The surface this nanobody covers combines helix, strand and loop, with many charged side chains and a few hydrophobic ones. It belongs to an LGFP repeat-containing protein from Brevibacterium, possibly a single domain of it. All structures and binding outcomes here come from computation, and none has been measured.

Target: MSGIISYSAGTGAWSIYGPIGRAWKADGWERSAARLPTSNQDCGLIRGGCYQKFEGGSMHWTQSTGAHFTQGRIQRAWRTQGYERGRLGYPTSDEYSSGANKRQNYEGGYILWSSKAGARIFYS

Starting nanobody: QVKLQQSGGGLVQPGGSLRLSCAASESISSNDFMGWYRQAPGNQRELVATILPGGRIVYADSVKGRFTISRDNAKNTVYLQMNNLEPGDTAVYYCNLEVLVNDDDTERYWGQGTQVTVSS

Computed backbone of the complex, before any changes:
């Protein structure tokens, strides 16, 4: 498996590889919502998980969940629940529109967000 | 950059106890995560215990009732009290600190690792 090094003067030099790298490339490389990476991958997460930070947010991967990008208000709400360590676990979907809300699914539930209601956490 | 200094660990017989410590070089906030992970050779790293923002504690099922995580904010230190140790607890134990650097970003720091060996 080969990877590449992402470099810019503003973000530094970081490796892109594996399932996270493939997902980032499929989203459009630096033109995606993630933009450029700002860290190397850290694969020391629970249940064999890996994550990598990007200018726009973070990407998390496990073999069972696949790679999914988290950002913005939903990611902030996920942090209040303990990120992957909490009841929600890892993201199982990308963020998507659900009526007037943005929604992202997780192993243990989902998060909804709208400007009117703010973030709301639902456990399964 | 935060540095984590671990201490404790060693060789213990089944049923014994050990206490691990992890001191951070900077103050720990209530909005930070602190926890313990472990990794045995050939295995994936697993969560042992963590204190979440707001103070709620999460334990792995395999250690519930035997291990207790605690913190001393005055010393910027987290502890793992390990009781009734079993051979399956043998692993390198790592402390982890995750700090919020801005609304959308965190930094994770790992300690150097402490070997715990449970054998008769």
């Amino acid at each position: 498996m080969s990877g590449i090094i992402s470099y810019s003067a503003g973000t530094g030099a970081w490796s892109i590889y594996g399932p996270i790298g493939r997902a980032w490339k499929a989203d459009g490389w630096e033109r995606s919502a993630a933009r450029l990476p700002t860290s190397n991958q850290d694969c020391g997460l629970i249940r064999g998980g890996c994550y990598q930070k990007f200018e726009g947010g973070s990407m998390h991967w496990t073999q069972s969940t696949g790679a999914h990008f988290t950002q913005g208000r939903i990611q902030r709400a996920w942090r209040t629940q303990g990120y992957e360590r909490g009841r929600l676990g890892y993201p199982t979907s990308d963020e998507y529109s659900s009526g007037a809300n943005k929604r992202q699914n997780y192993e243990g539930g989902y998060i909804l967000w709208s400007s009117k209601a703010g973030a709301r956490i639902f456990y399964s | 950059q935060v540095k984590l200094q671990q201490s404790g660990g060693g060789l213990v017989q089944p049923g014994g106890s050990l206490r691990l410590s992890c001191a951070a070089s900077e103050s720990i906030s209530s909005n930070d995560f602190m926890g313990w992970y472990r990794q045995a050779p050939g295995n994936q790293r697993e969560l042992v215990a963590t204190i979440l923002p707001g103070g709620r504690i999460v334990y792995a099922d395999s250690v519930k009732g035997r291990f207790t995580i605690s913190r001393d904010n005055a010393k910027n230190t987290v502890y793992l009290q390990m009781n009734n140790l079993e051979p399956g607890d043998t692993a390198v134990y790592y402390c982890n600190l995750e700090v919020l650097v801005n609304d959308d970003d965190t930094e994770r720091y790992w300690g150097q690792g402490t070997q715990v060996t449970v054998s008769s």

Numbering runs sequentially along each chain, without an antibody scheme. On the target, R76 and R79 lie in a helix, Y51 and K53 in a strand, and L45 and G82 to R85 in loops. Replacements are always in the binder, and each design is compared with the parent, the best design so far.

## Design 1: D104H/R108G

In CDR3, D104 forms a salt bridge with target R76. R108 packs against target L45 and Y51, hydrogen-bonds to Y51 and pairs with E84, despite the nearby positive R85. D104H/R108G is expected to weaken binding greatly. No reliable pose emerges. Both salt bridges are presumably lost, but the two effects cannot be separated.

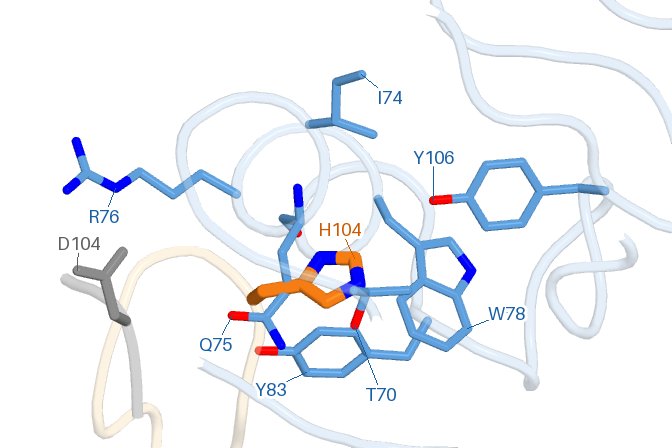
D104H overlaid on the parent's pose near target Q75, R76 and Y83, with the old side chain gray, the new one orange and target residues blue. The close-ups each come from a single predicted structure, whose polar contacts are dashed; the discussion ignores those that don't recur across predictions.

## Design 2: L52Y/P53G

In CDR2, L52 rests on target R85, while P53 grazes target R79. With L52Y/P53G, the binder is expected to bind far less tightly. It has no dependable placement. Tyrosine may crowd the site, or glycine may loosen a loop that proline holds in shape.

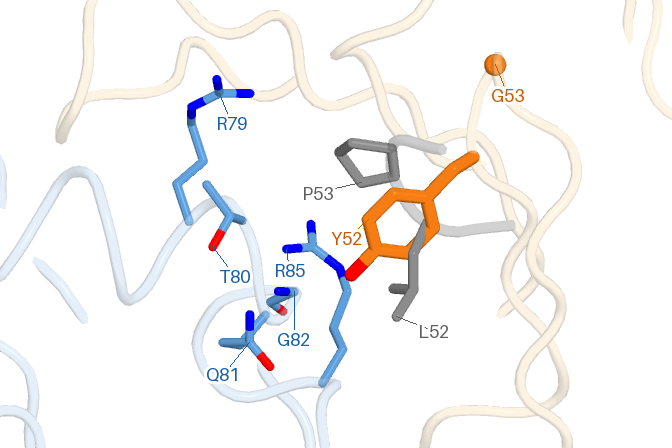
L52Y/P53G overlaid on the parent's pose near target R79, G82 and R85.

## Design 3: R108N

This replacement changes only R108, which touches target L45, Y51 and E84. Introduced into this binder, R108N is predicted to impair binding severely. The complex becomes uncertain. Asparagine is short and neutral, so it probably supplies neither the packing nor the salt bridge.

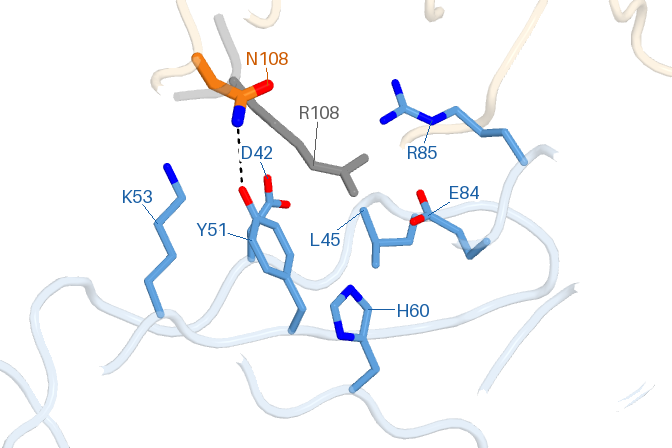
R108N amid target L45, Y51, E84 and R85.

## Design 4: V58L

V58 in CDR2 only brushes target R85. The predicted change in binding for V58L is a large increase. Leucine now packs against R85, probably because its extra carbon reaches the arginine side chain, whose stem offers a nonpolar surface. This design becomes the parent.

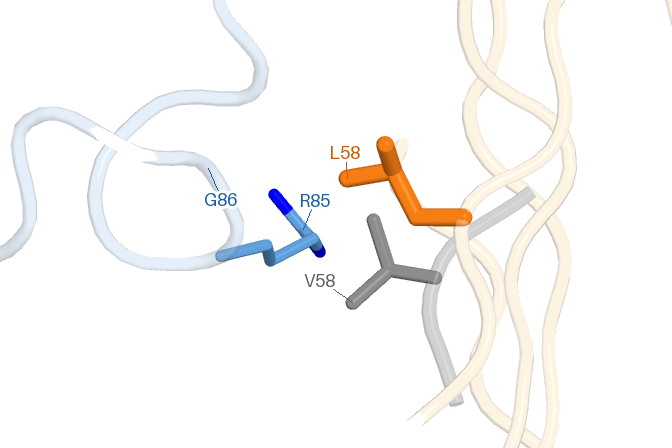
V58L beside target R85 and G86.

## Design 5: T106S/R108M

The backbone of T106 in CDR3 hydrogen-bonds to target K53, and R108 still meets target L45, Y51 and E84. If tested, T106S/R108M is predicted to come out far behind the parent. No convincing pose is found. Methionine keeps much of arginine's length without its charge, which may matter, though serine's missing methyl could contribute.

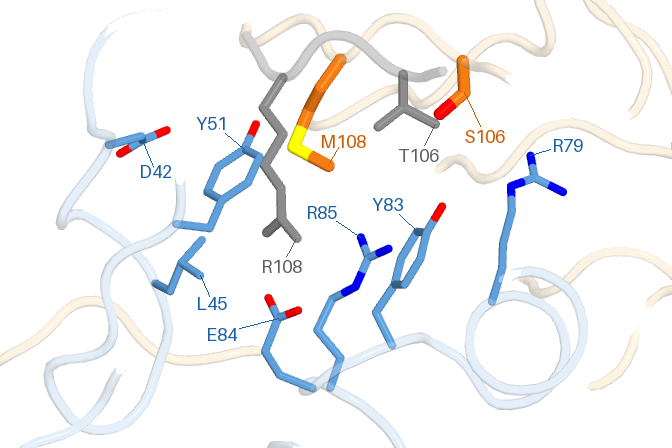
T106S/R108M near target L45, Y51, Y83 and E84.

## Design 6: L58R/E98S

L58 packs against target R85, while E98 in CDR3 forms a salt bridge with that arginine and lies against target Y83. L58R/E98S is expected to weaken binding sharply. The binder's position is unresolved. Adding a positive charge and removing a negative one beside R85 plausibly turns attraction into repulsion.

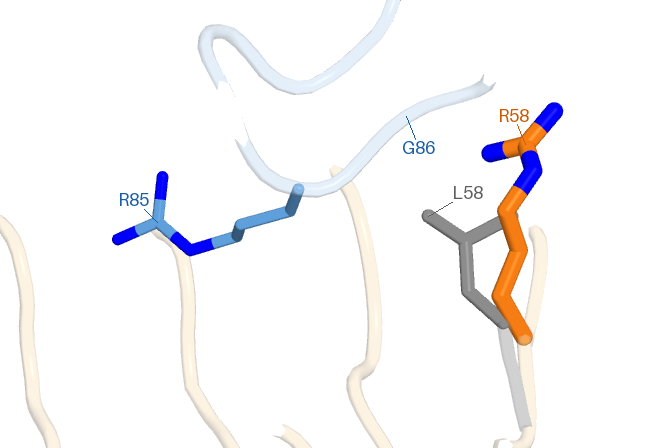
L58R overlaid on the parent's pose beside target R85 and G86.

## Design 7: L52F/D103E

In this parent, L52 lies on target G82, and D103 in CDR3 has no stable partner. With L52F/D103E, the binder is expected to bind more tightly. F52 stays on G82, and E103 both packs against target R76 and forms a salt bridge with it. Glutamate's longer reach is a plausible cause, though the ring may also help. Both replacements pass into the new parent.

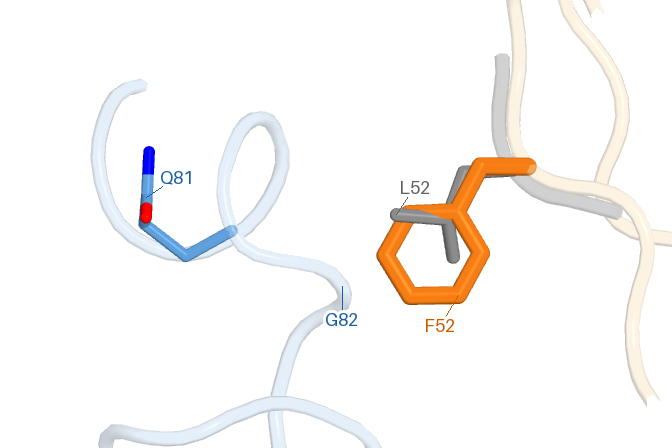
L52F beside target Q81 and G82.

## Design 8: R108I

R108 retains its packing on target L45 and Y51 and its pairing with E84. In this binder, R108I is predicted to impair binding heavily. No trustworthy pose remains. With both asparagine and isoleucine faring poorly, the position seems to need arginine's reach, its charge, or both.

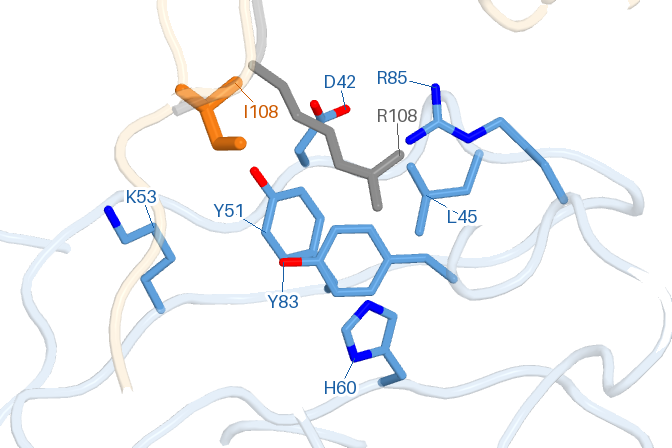
R108I amid target L45, Y51 and R85.

## Design 9: L100P

L100 in CDR3 packs against target R79. For L100P, the predicted change in binding is a large decrease. Proline only skims R79. Binder N102 and E103 gain backbone hydrogen bonds to R79, and binder T50 meets R85. However, binder F33 leaves Y83 and R85, and binder N96 loses its hydrogen bond to R85. Proline probably reshapes CDR3, with costs beyond its own position.

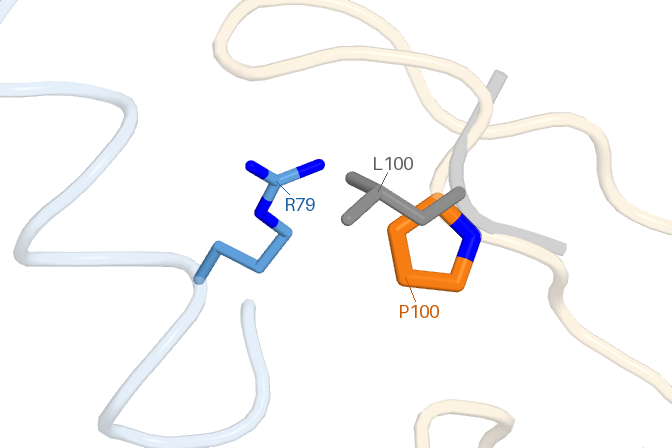
L100P beside target R79.

## Design 10: F33N/L58R

F33 in CDR1 nestles among target R79, G82, Y83 and R85, while L58 now touches R85 only lightly. F33N/L58R should trail the parent by a wide predicted margin. The model cannot place it with confidence. Losing the central ring is a likely cause, but R58 may also repel R85, as suspected in design 6.

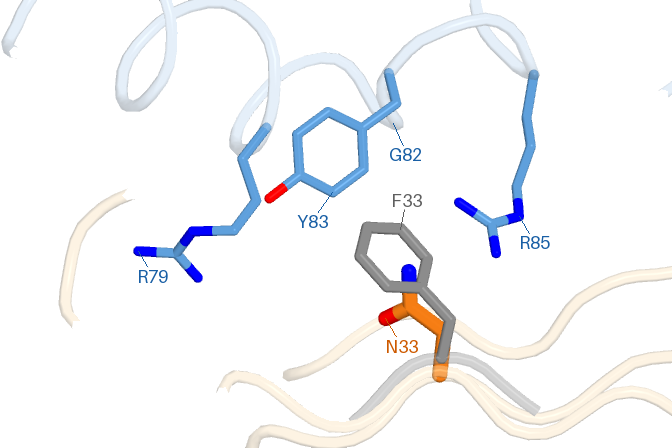
F33N overlaid on the parent's pose among target R79, G82, Y83 and R85.

## Design 11: N96W

N96, at the base of CDR3, hydrogen-bonds to target R85. N96W is expected to weaken binding drastically. It yields no credible complex. Tryptophan may simply be too bulky here, since other binder side chains already surround R85.

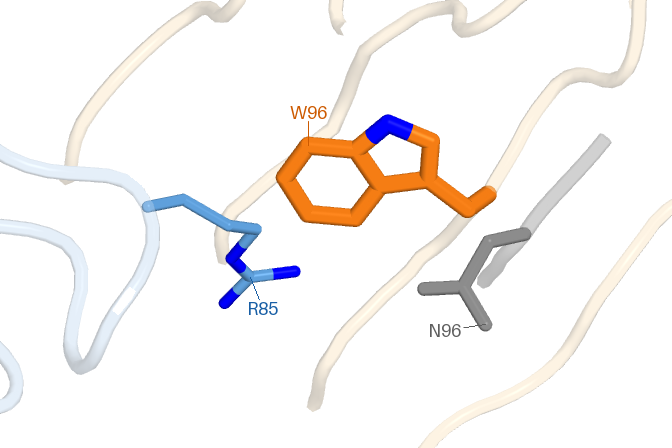
N96W beside target R85.

## Design 12: L100F/N102S

L100 rests on target R79, and its CDR3 neighbor N102 makes no lasting contact. With L100F/N102S, the binder is expected to bind more tightly. F100 keeps the packing on R79, while S102 has no steady partner either. An aromatic face may suit arginine better, though serine could influence the loop's shape. The hydrogen bond from binder N96 to R85 disappears, suggesting that design 11 suffers more from bulk than from losing this bond. The pair is carried forward as the parent.

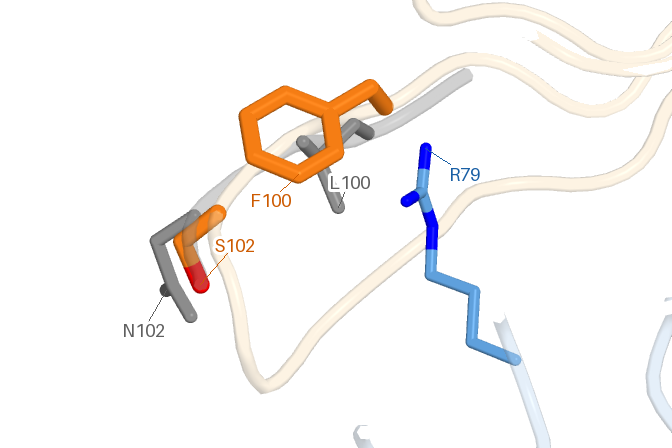
L100F/N102S near target R79.

## Design 13: F100Y/D104N

F100 lies against target R79, and D104 pairs with target R76. Introducing F100Y/D104N is predicted to impair binding greatly. Y100 still packs on R79, but N104 trades the salt bridge for packing and hydrogen bonds with target Q75 and G72, the latter through the glycine's backbone. Binder N31 adds a hydrogen bond to R79, and binder F52 reaches Q81. These neutral contacts may not repay the lost charge pair, although the tyrosine hydroxyl could also carry a cost.

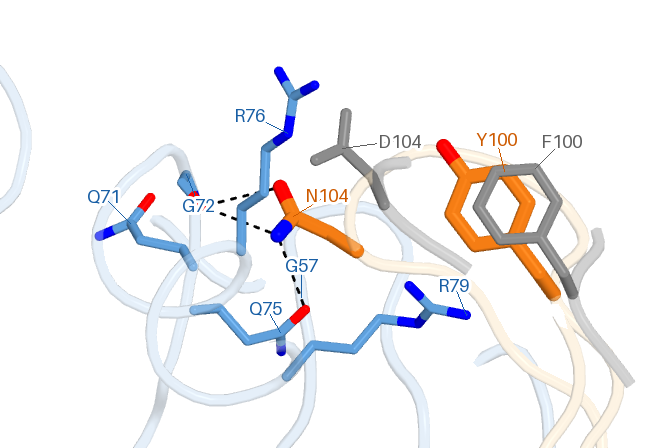
F100Y/D104N near target G72, Q75, R76 and R79.

## Design 14: E103D/R108N

E103 packs and pairs with target R76, while R108 contacts target L45, Y51 and E84. The computed effect of E103D/R108N is a large drop in binding. No pose is well supported. R108N alone has a similar effect in design 3, so little can be learned here about shortening E103.

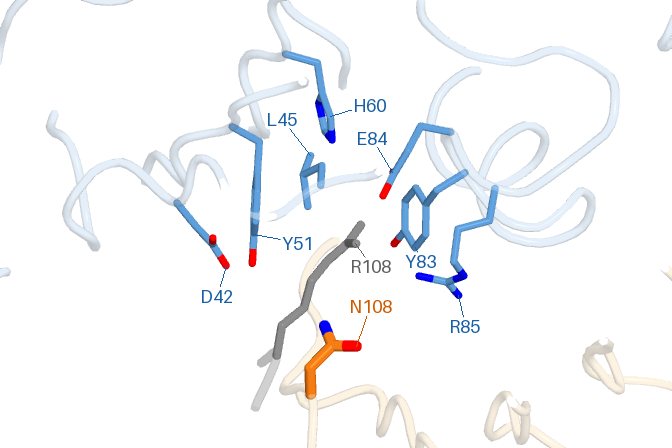
R108N surrounded by target L45, Y51, Y83 and E84.

## Design 15: T106Y

T106 packs against target Y83, and its backbone hydrogen-bonds to target K53. T106Y is predicted to come out behind the parent. Tyrosine keeps both contacts, adds packing on target Y51 and hydrogen-bonds to target S58, while binder F52 reaches Q81. These gains do not explain the decline, a reminder that more contacts need not mean a better design.

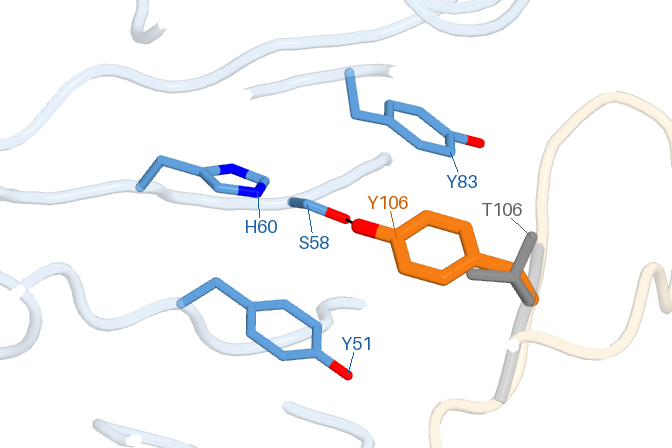
T106Y among target Y51, S58, H60 and Y83.

## What the target wants

The best design overall is design 12, which carries L52F/V58L/L100F/N102S/D103E. It has a confidently modelled interface and is predicted to bind far more tightly than the starting nanobody.

Final nanobody: QVKLQQSGGGLVQPGGSLRLSCAASESISSNDFMGWYRQAPGNQRELVATIFPGGRILYADSVKGRFTISRDNAKNTVYLQMNNLEPGDTAVYYCNLEVFVSEDDTERYWGQGTQVTVSS

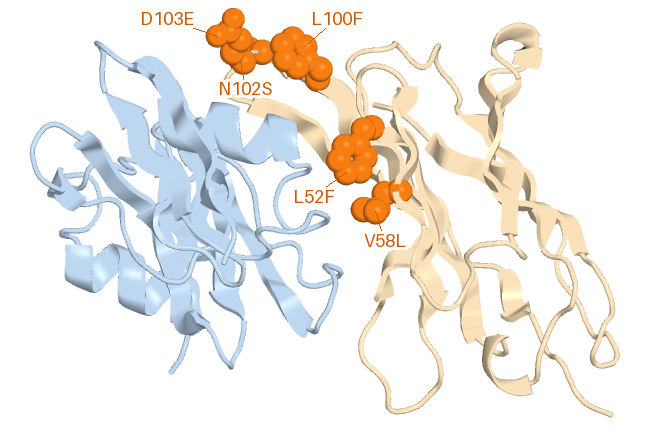
The final complex, with the target pale blue, the binder pale orange and the side chains that differ from the start as orange spheres.

The predictions favor acidic side chains facing the target's positive charges: binder E98 at R85, E103 and D104 at R76, and D105 and E107 at K53. The opposite pairing has the clearest support, since both lone replacements of binder R108 abolish a confident pose. Its long, positive side chain packs on target L45 and Y51 and pairs with E84.

They also favor hydrophobic packing along the target's R79 to R85 stretch, with phenylalanine at binder positions 33, 52 and 100, although none of these is tested in isolation. Leucine at binder position 58 gives the only isolated gain, even though its contact with R85 later fades. Binder framework residues Y37, Q44, R45 and W110 complete the interface, mostly along target D42 to G48, and remain untested.

The predictions argue against replacing binder R108, and against tryptophan at 96, proline at 100 or tyrosine at 106. On the weaker evidence of paired replacements, they also discourage removing the acids at binder 98 and 104 or placing arginine at 58, next to target R85.